# A minibinder at the surface loops of endoribonuclease L-PSP

The target, endoribonuclease L-PSP from Pseudomonadota: MTETSHVALQCITAPNVPPPAGHYSHAVKTDNWVFVSGVLPVTVTPEADFAAQTEAALRQCQQILAAAGCGWPQVAQCTAYIVGITHWPVFNQLYAHYLQHHKPARAVVRVPALHHGYLIEIQLTAVVTSPQSPPLAERHRES

The starting minibinder, 67 residues long: SPDLTPEEKAKVIRVARALHPYVKYYLKQGIMDKEDIRLIRKVVAGEPLTMAESRRLYRRFKKIAAQ

Backbone model:
């Protein structure tokens, strides 16, 4: 009954999101865990207002989650790094719009600056469940 | 269009450097053209832009910021 577990790491690249500009993946998937790299809103410029940057970052997150086979309901943890504490209410409003009734673990952290002068960066962890498995009569490896 | 202020020119330089890693994405999406990319690469190489070149990038970046 005891067996050694193997952890295979799958690097995820979302085709409709700007590719990583450094030594990292959009996300890494292992078993049913998805670790999304910090997302800067690089589909807009750092001169865009905070709401536009937040929307862009959330949209990129959404596309990366989709490339990993999941969506917002599978997010277990969200950390948002923001520049400028007065932006917190706008973040909360846009975040709630995307998450709907789903309430993952969350931290919103004020930072002095982000790369390239962006105002927000979002990092996620998600849990993906496998497609439904057949009953034990057909396959006995399910739970 | 009016000449860019020194502050606006500094913004063009900063944004060009920020977006340089993503120029292929912007080209593929039709958000930038090849001239925009040439000018961004010029900035990253440390070459000065003319006022007309700076205004072109400034307008492009404002359009991207409004998305």

The site is made of target loops, chiefly a proline-rich stretch from Asn16 to Tyr24 and a segment from Val42 to Ala48, joined by His116 and Tyr118. The binder meets them with helices 1, 2 and 4 and the loop after helix 1. All structures and outcomes here are computed predictions, not laboratory measurements. Each candidate makes one replacement in the current lead, initially the starting design.

## Helix 2 and the loop before it

The series begins with p.Tyr26His in helix 2, where binder Tyr26 hydrogen-bonds to the backbone of target Val42. This candidate's predicted binding is weaker than that of the current lead. No reliable pose emerges, though histidine may be too short to reach the same backbone.

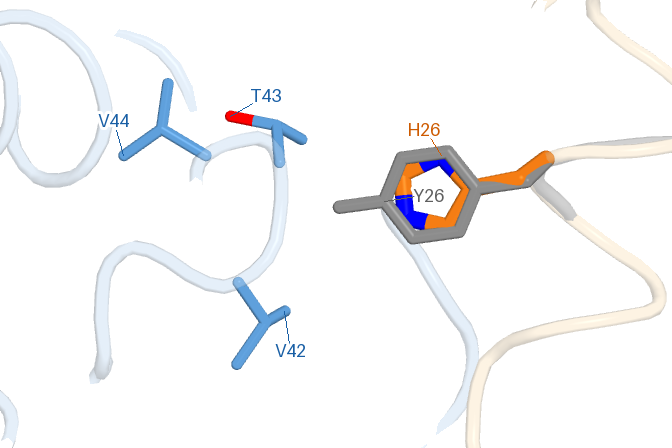
The p.Tyr26His replacement, with the old side chain gray, the new one orange, and target Val42, Thr43 and Val44 blue. Only one of the repeated predictions is pictured each time, with dashes for its possible hydrogen bonds; the discussion ignores those that don't recur across predictions.

In the preceding loop, p.Tyr22Val replaces a ring that rests against target Pro18, Ala21 and Val42. In brief, the prediction is far worse. The new contacts are uncertain, but a small, branched side chain probably cannot span both target loops as tyrosine does.

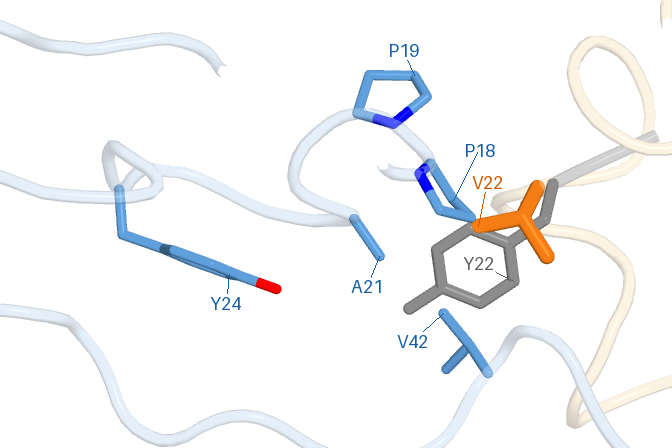
The p.Tyr22Val replacement among target Pro18, Pro19, Ala21, Tyr24 and Val42.

With p.Tyr26Leu, the tyrosine bonded to the backbone of target Val42 gives way to an aliphatic residue. Judged against the current lead, this confers greatly diminished predicted binding. The binder cannot be placed with confidence; leucine's lack of a hydrogen-bonding side chain is a plausible cause.

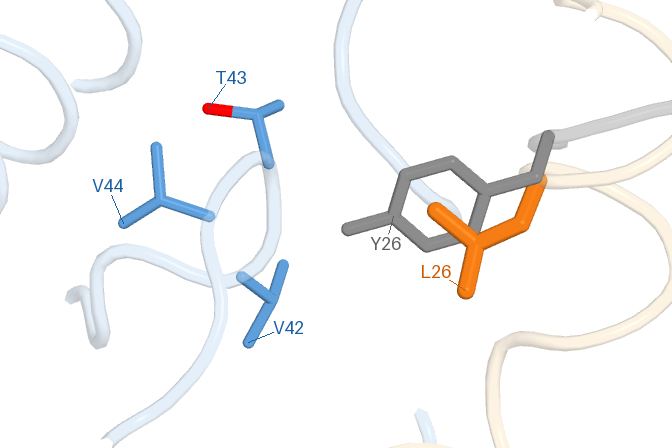
The p.Tyr26Leu replacement beside target Val42, Thr43 and Val44.

Next door, p.Tyr25Leu changes a residue lying across target Val17, Pro18 and Pro19. Modelled binding is far weaker than the current lead's, and the pose is unresolved. Aromatic faces stack well on proline rings, an interaction that leucine presumably fails to reproduce.

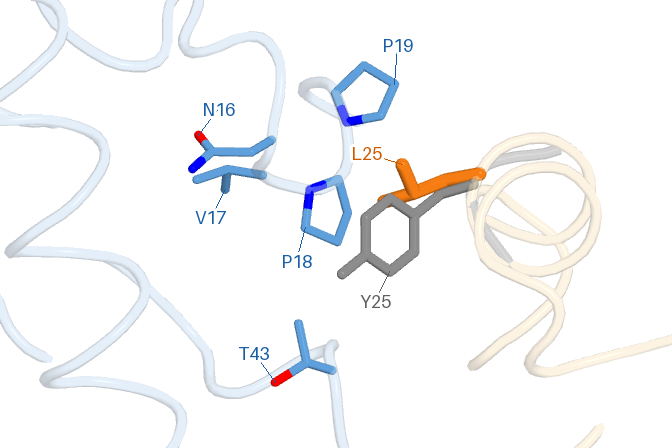
The p.Tyr25Leu candidate laid onto the lead's pose, near target Val17, Pro18 and Pro19.

## Helices 4 and 1 around target Thr45

In helix 4, p.Ala65Asn replaces a methyl group that touches target Ala48. The computed verdict, in short, is far better. Binder Asn65 keeps that contact, lies against target Thr45 and hydrogen-bonds to both its backbone and its side chain, while binder Phe61 also comes to touch Thr45. A short amide seems well matched to the threonine's polar groups. This candidate becomes the current lead.

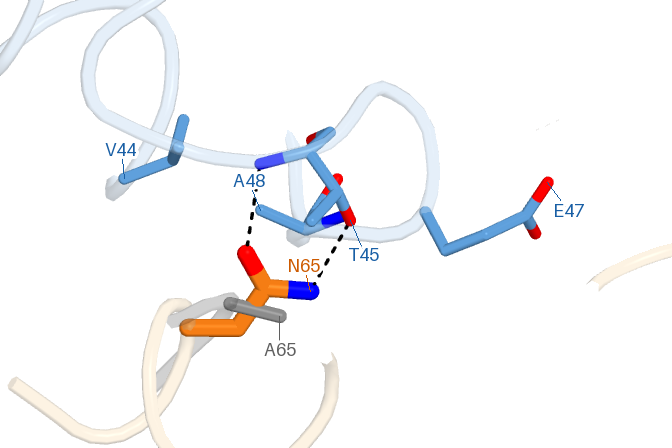
The p.Ala65Asn replacement with target Val44, Thr45, Glu47 and Ala48.

In helix 1, p.Leu19Trp enlarges a residue that only grazes target Val42, Val44, Thr45 and Tyr118. Relative to the current lead, it sharply reduces predicted binding. The tryptophan contacts target Val44 and Thr45 and hydrogen-bonds to the Val44 backbone and Tyr118, but binder Ile64 loses its hold on Val44 and Thr45. The bulky ring appears to gain its contacts at the expense of helix 4.

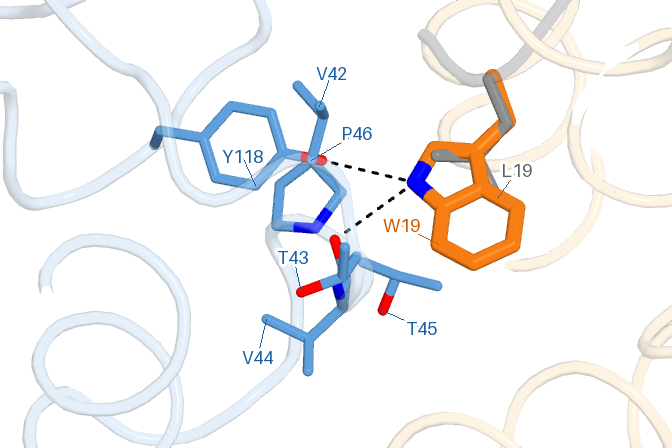
The p.Leu19Trp replacement near target Val42 through Pro46 and Tyr118.

The p.Asn65Tyr candidate exchanges the amide that bonds to target Thr45 and touches Ala48 for a phenol. Its binding is expected to be far weaker than the current lead's. No dependable pose is found; tyrosine is probably too large for a place that accommodates alanine or asparagine.

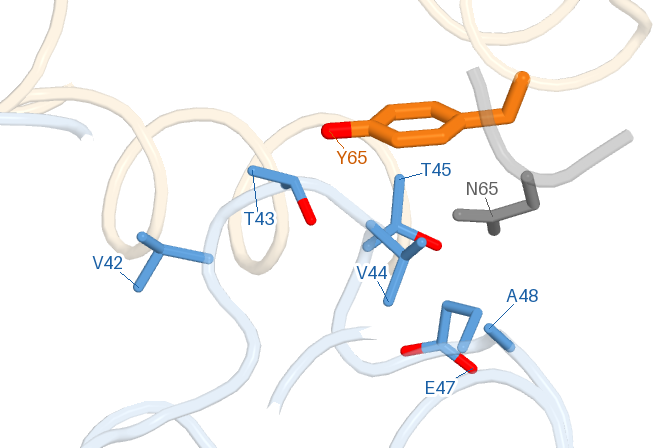
The p.Asn65Tyr replacement with target residues including Thr45 and Ala48.

One helical turn away, p.Phe61Arg puts a charge in place of the ring touching target Thr45. In a word, the prediction is worse. Arginine forms a salt bridge with target Glu47, but the ring's Thr45 contact disappears, and binder Asn65 parts from target Ala48. The ion pair, which must compete with water, may not repay the lost packing.

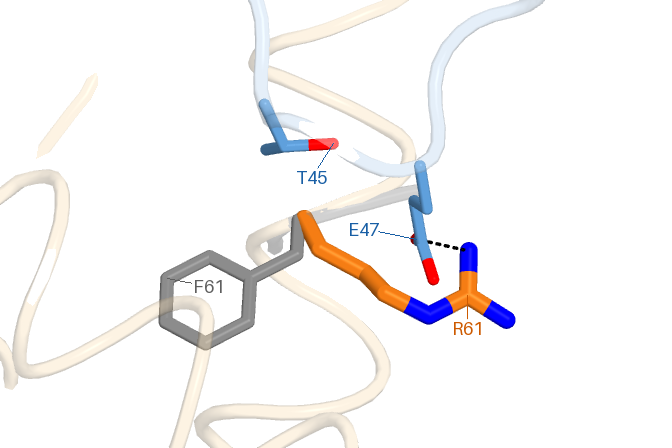
The p.Phe61Arg replacement beside target Thr45 and Glu47.

## Binder position 25 and the proline-rich loop

The p.Tyr25Trp replacement alters a ring that, in the current lead, touches target Val17, Pro18 and Thr43. Judged against that lead, it confers improved predicted binding. Tryptophan retains these partners, reaches target Pro19 and hydrogen-bonds to the backbone of target Asn16. Its broader face likely covers the prolines more fully. Binder Trp25 is carried forward alongside Asn65.

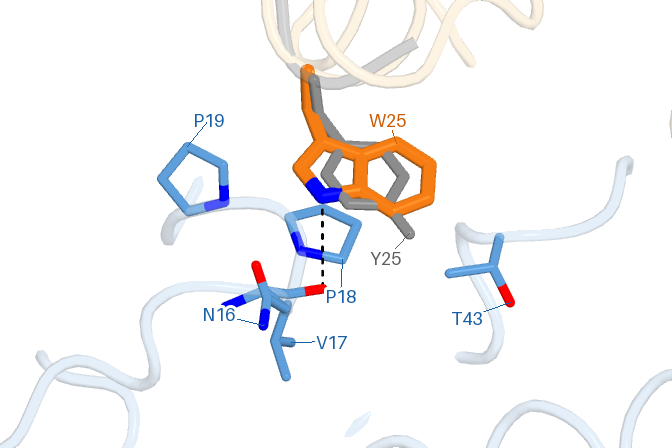
The p.Tyr25Trp replacement against target Asn16 through Pro19 and Thr43.

With p.Trp25Ser, a small polar residue replaces the indole that spans target Asn16 through Pro19 and Thr43. This candidate's computed binding is far weaker than the current lead's. Its pose is uncertain, but a hydroxyl seems no substitute for a wide aromatic surface.

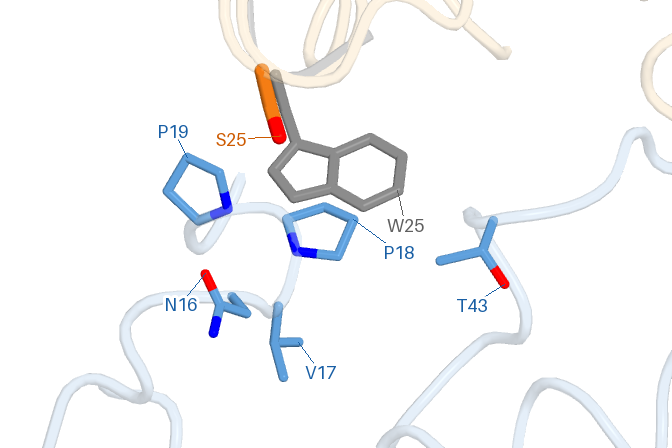
The p.Trp25Ser candidate superimposed on the lead's pose, with target Asn16 through Pro19 and Thr43.

The p.Trp25Ala replacement trims the same indole, with the same target partners, to a methyl group. Put briefly, the modelled result is far worse, again without a trustworthy pose. Together with leucine and serine, alanine suggests that this position depends on a ring.

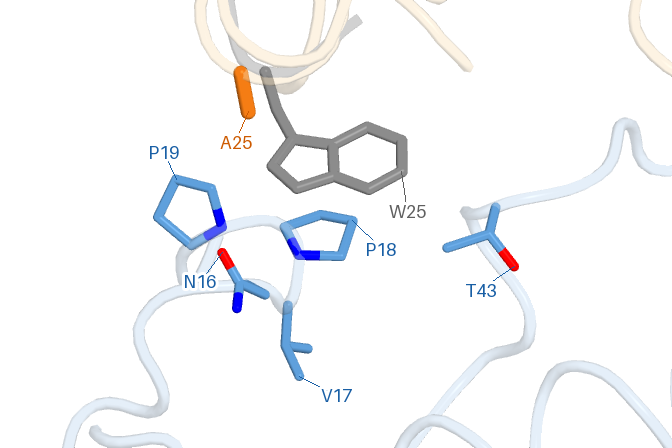
The p.Trp25Ala candidate laid onto the lead's pose, with target Asn16 through Pro19 and Thr43.

## Along the target's Val42–Ala48 loop and its surroundings

In helix 4, p.Ile64His changes a hydrophobic residue set against target Val44 and Thr45. Compared with the current lead, it greatly diminishes predicted binding. Histidine keeps both contacts, touches target Thr43 and bonds to its backbone. However, binder Tyr26 loses its own packing and backbone bond with Thr43, and binder Trp25 its bond to target Asn16. Histidine may be competing with helix 2 for the same threonine.

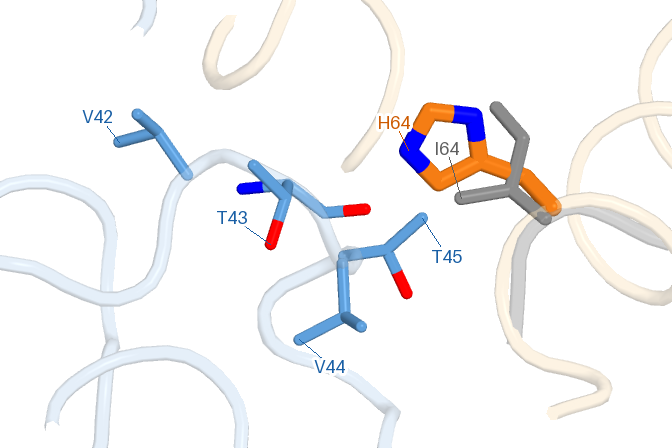
The p.Ile64His replacement alongside target Val42 through Thr45.

In helix 1, p.Arg17Lys conserves the charge of a residue that just brushes target His116. Predicted binding is on par with that of the current lead, which stays unchanged. Lysine is equally peripheral, which probably explains the tolerance.

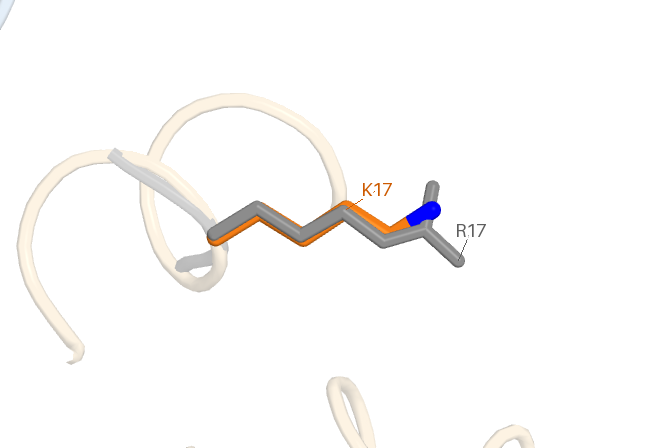
The p.Arg17Lys replacement, with no target residue near enough to draw.

The p.Ile64Leu candidate moves a branch of the side chain contacting target Val44 and Thr45. The computed outcome, in a word, is worse. Leucine touches target Thr43 and Val44 but leaves Thr45, and binder Trp25 and Tyr26 suffer the same losses as with histidine. Isoleucine's shape apparently fits here without intruding on Thr43.

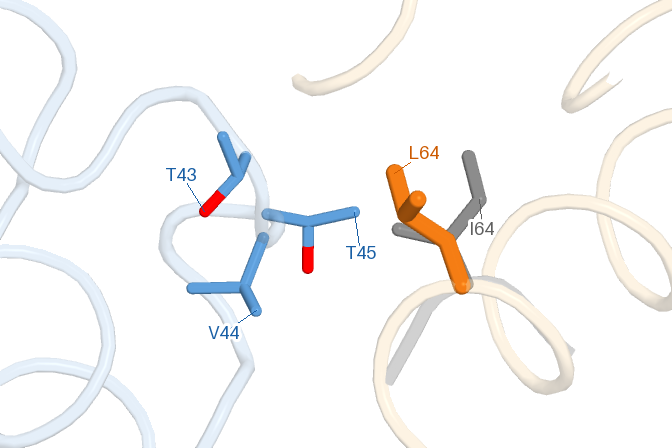
The p.Ile64Leu replacement beside target Thr43, Val44 and Thr45.

With p.Tyr22Ile, an aliphatic residue replaces the ring between target Pro18, Ala21 and Val42. Against the current lead, it confers much poorer modelled binding. Isoleucine contacts target Pro18, Pro19 and Val42 but misses Ala21, and binder Trp25 loses its bond to target Asn16. As with valine, branched bulk seems a poor stand-in for a long, flat ring.

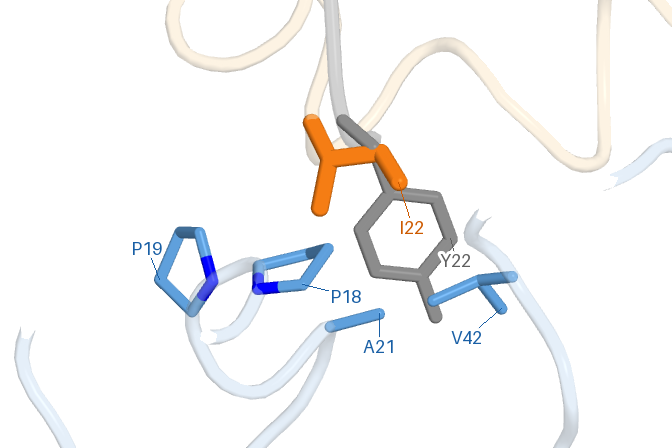
The p.Tyr22Ile replacement among target Pro18, Pro19, Ala21 and Val42.

In helix 1, p.Val15Ser makes a residue touching target Thr45 smaller and more polar. Its predicted binding is stronger than the current lead's. Serine still touches Thr45, which binder Leu19 now also meets, and binder Ala18 reaches target Tyr118. Meanwhile, binder Trp25 loses its bond to target Asn16, and binder Ile64 its contact with target Val44. Helix 1 may settle closer, although these mixed changes do not fully explain the gain. The candidate becomes the current lead.

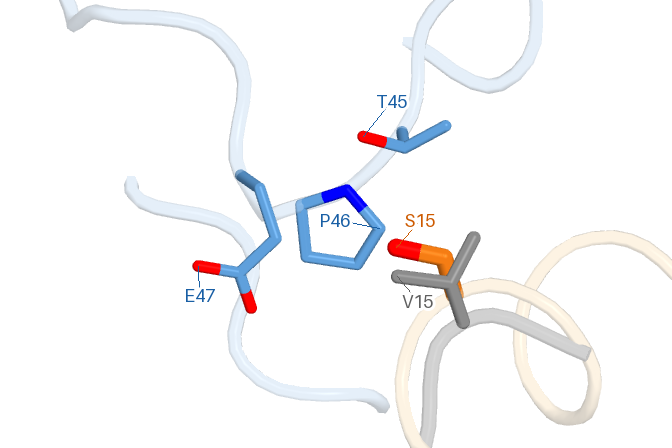
The p.Val15Ser replacement near target Thr45, Pro46 and Glu47.

The p.Leu19Tyr replacement introduces a ring where leucine now rests on target Thr45. In short, the prediction is far worse. Tyrosine hydrogen-bonds to the backbone of target Val42, Thr43 and Val44 and touches Val44 and Thr45, yet binder Trp25 and Tyr26 both lose Thr43. As with tryptophan here, a large residue seems to displace more valuable contacts.

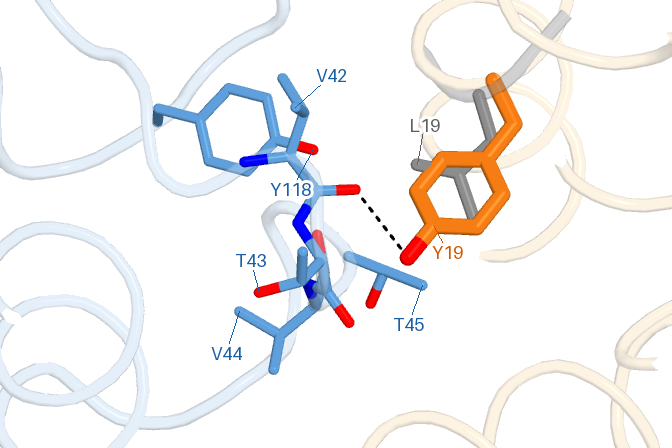
The p.Leu19Tyr replacement with target Val42 through Thr45 and Tyr118.

## The interface as a whole

The highest-ranked design is p.Val15Ser/p.Tyr25Trp/p.Ala65Asn, which has a confidently modelled interface and is predicted to bind far better than the start.

Its sequence: SPDLTPEEKAKVIRSARALHPYVKWYLKQGIMDKEDIRLIRKVVAGEPLTMAESRRLYRRFKKINAQ

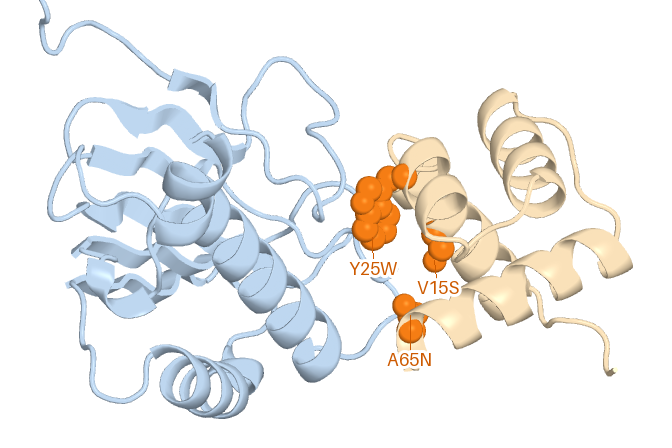
The final complex, with the target pale blue, the binder pale orange and side chains that differ from the start as orange spheres.

The predictions favor an aromatic cluster on the binder: Tyr22 bridging the two main target loops, Trp25 covering target Pro18 and Pro19, and Tyr26 bonding to the backbone of target Val42 and Thr43. The tryptophan's surface seems to matter more than its hydrogen bond, which the best design lacks. Around target Thr45, they favor a compact fit, with a short amide at binder position 65, a small serine at 15, and hydrophobic Leu19, Phe61 and Ile64. Peripheral position 17 accepts arginine or lysine.

They disfavor smaller or aliphatic residues in the aromatic cluster, large rings at binder positions 19 and 65, and trading the ring at 61 for a salt bridge. At these loops, an added hydrogen bond is expected to help only if the binder's neighboring side chains keep their hold on the target.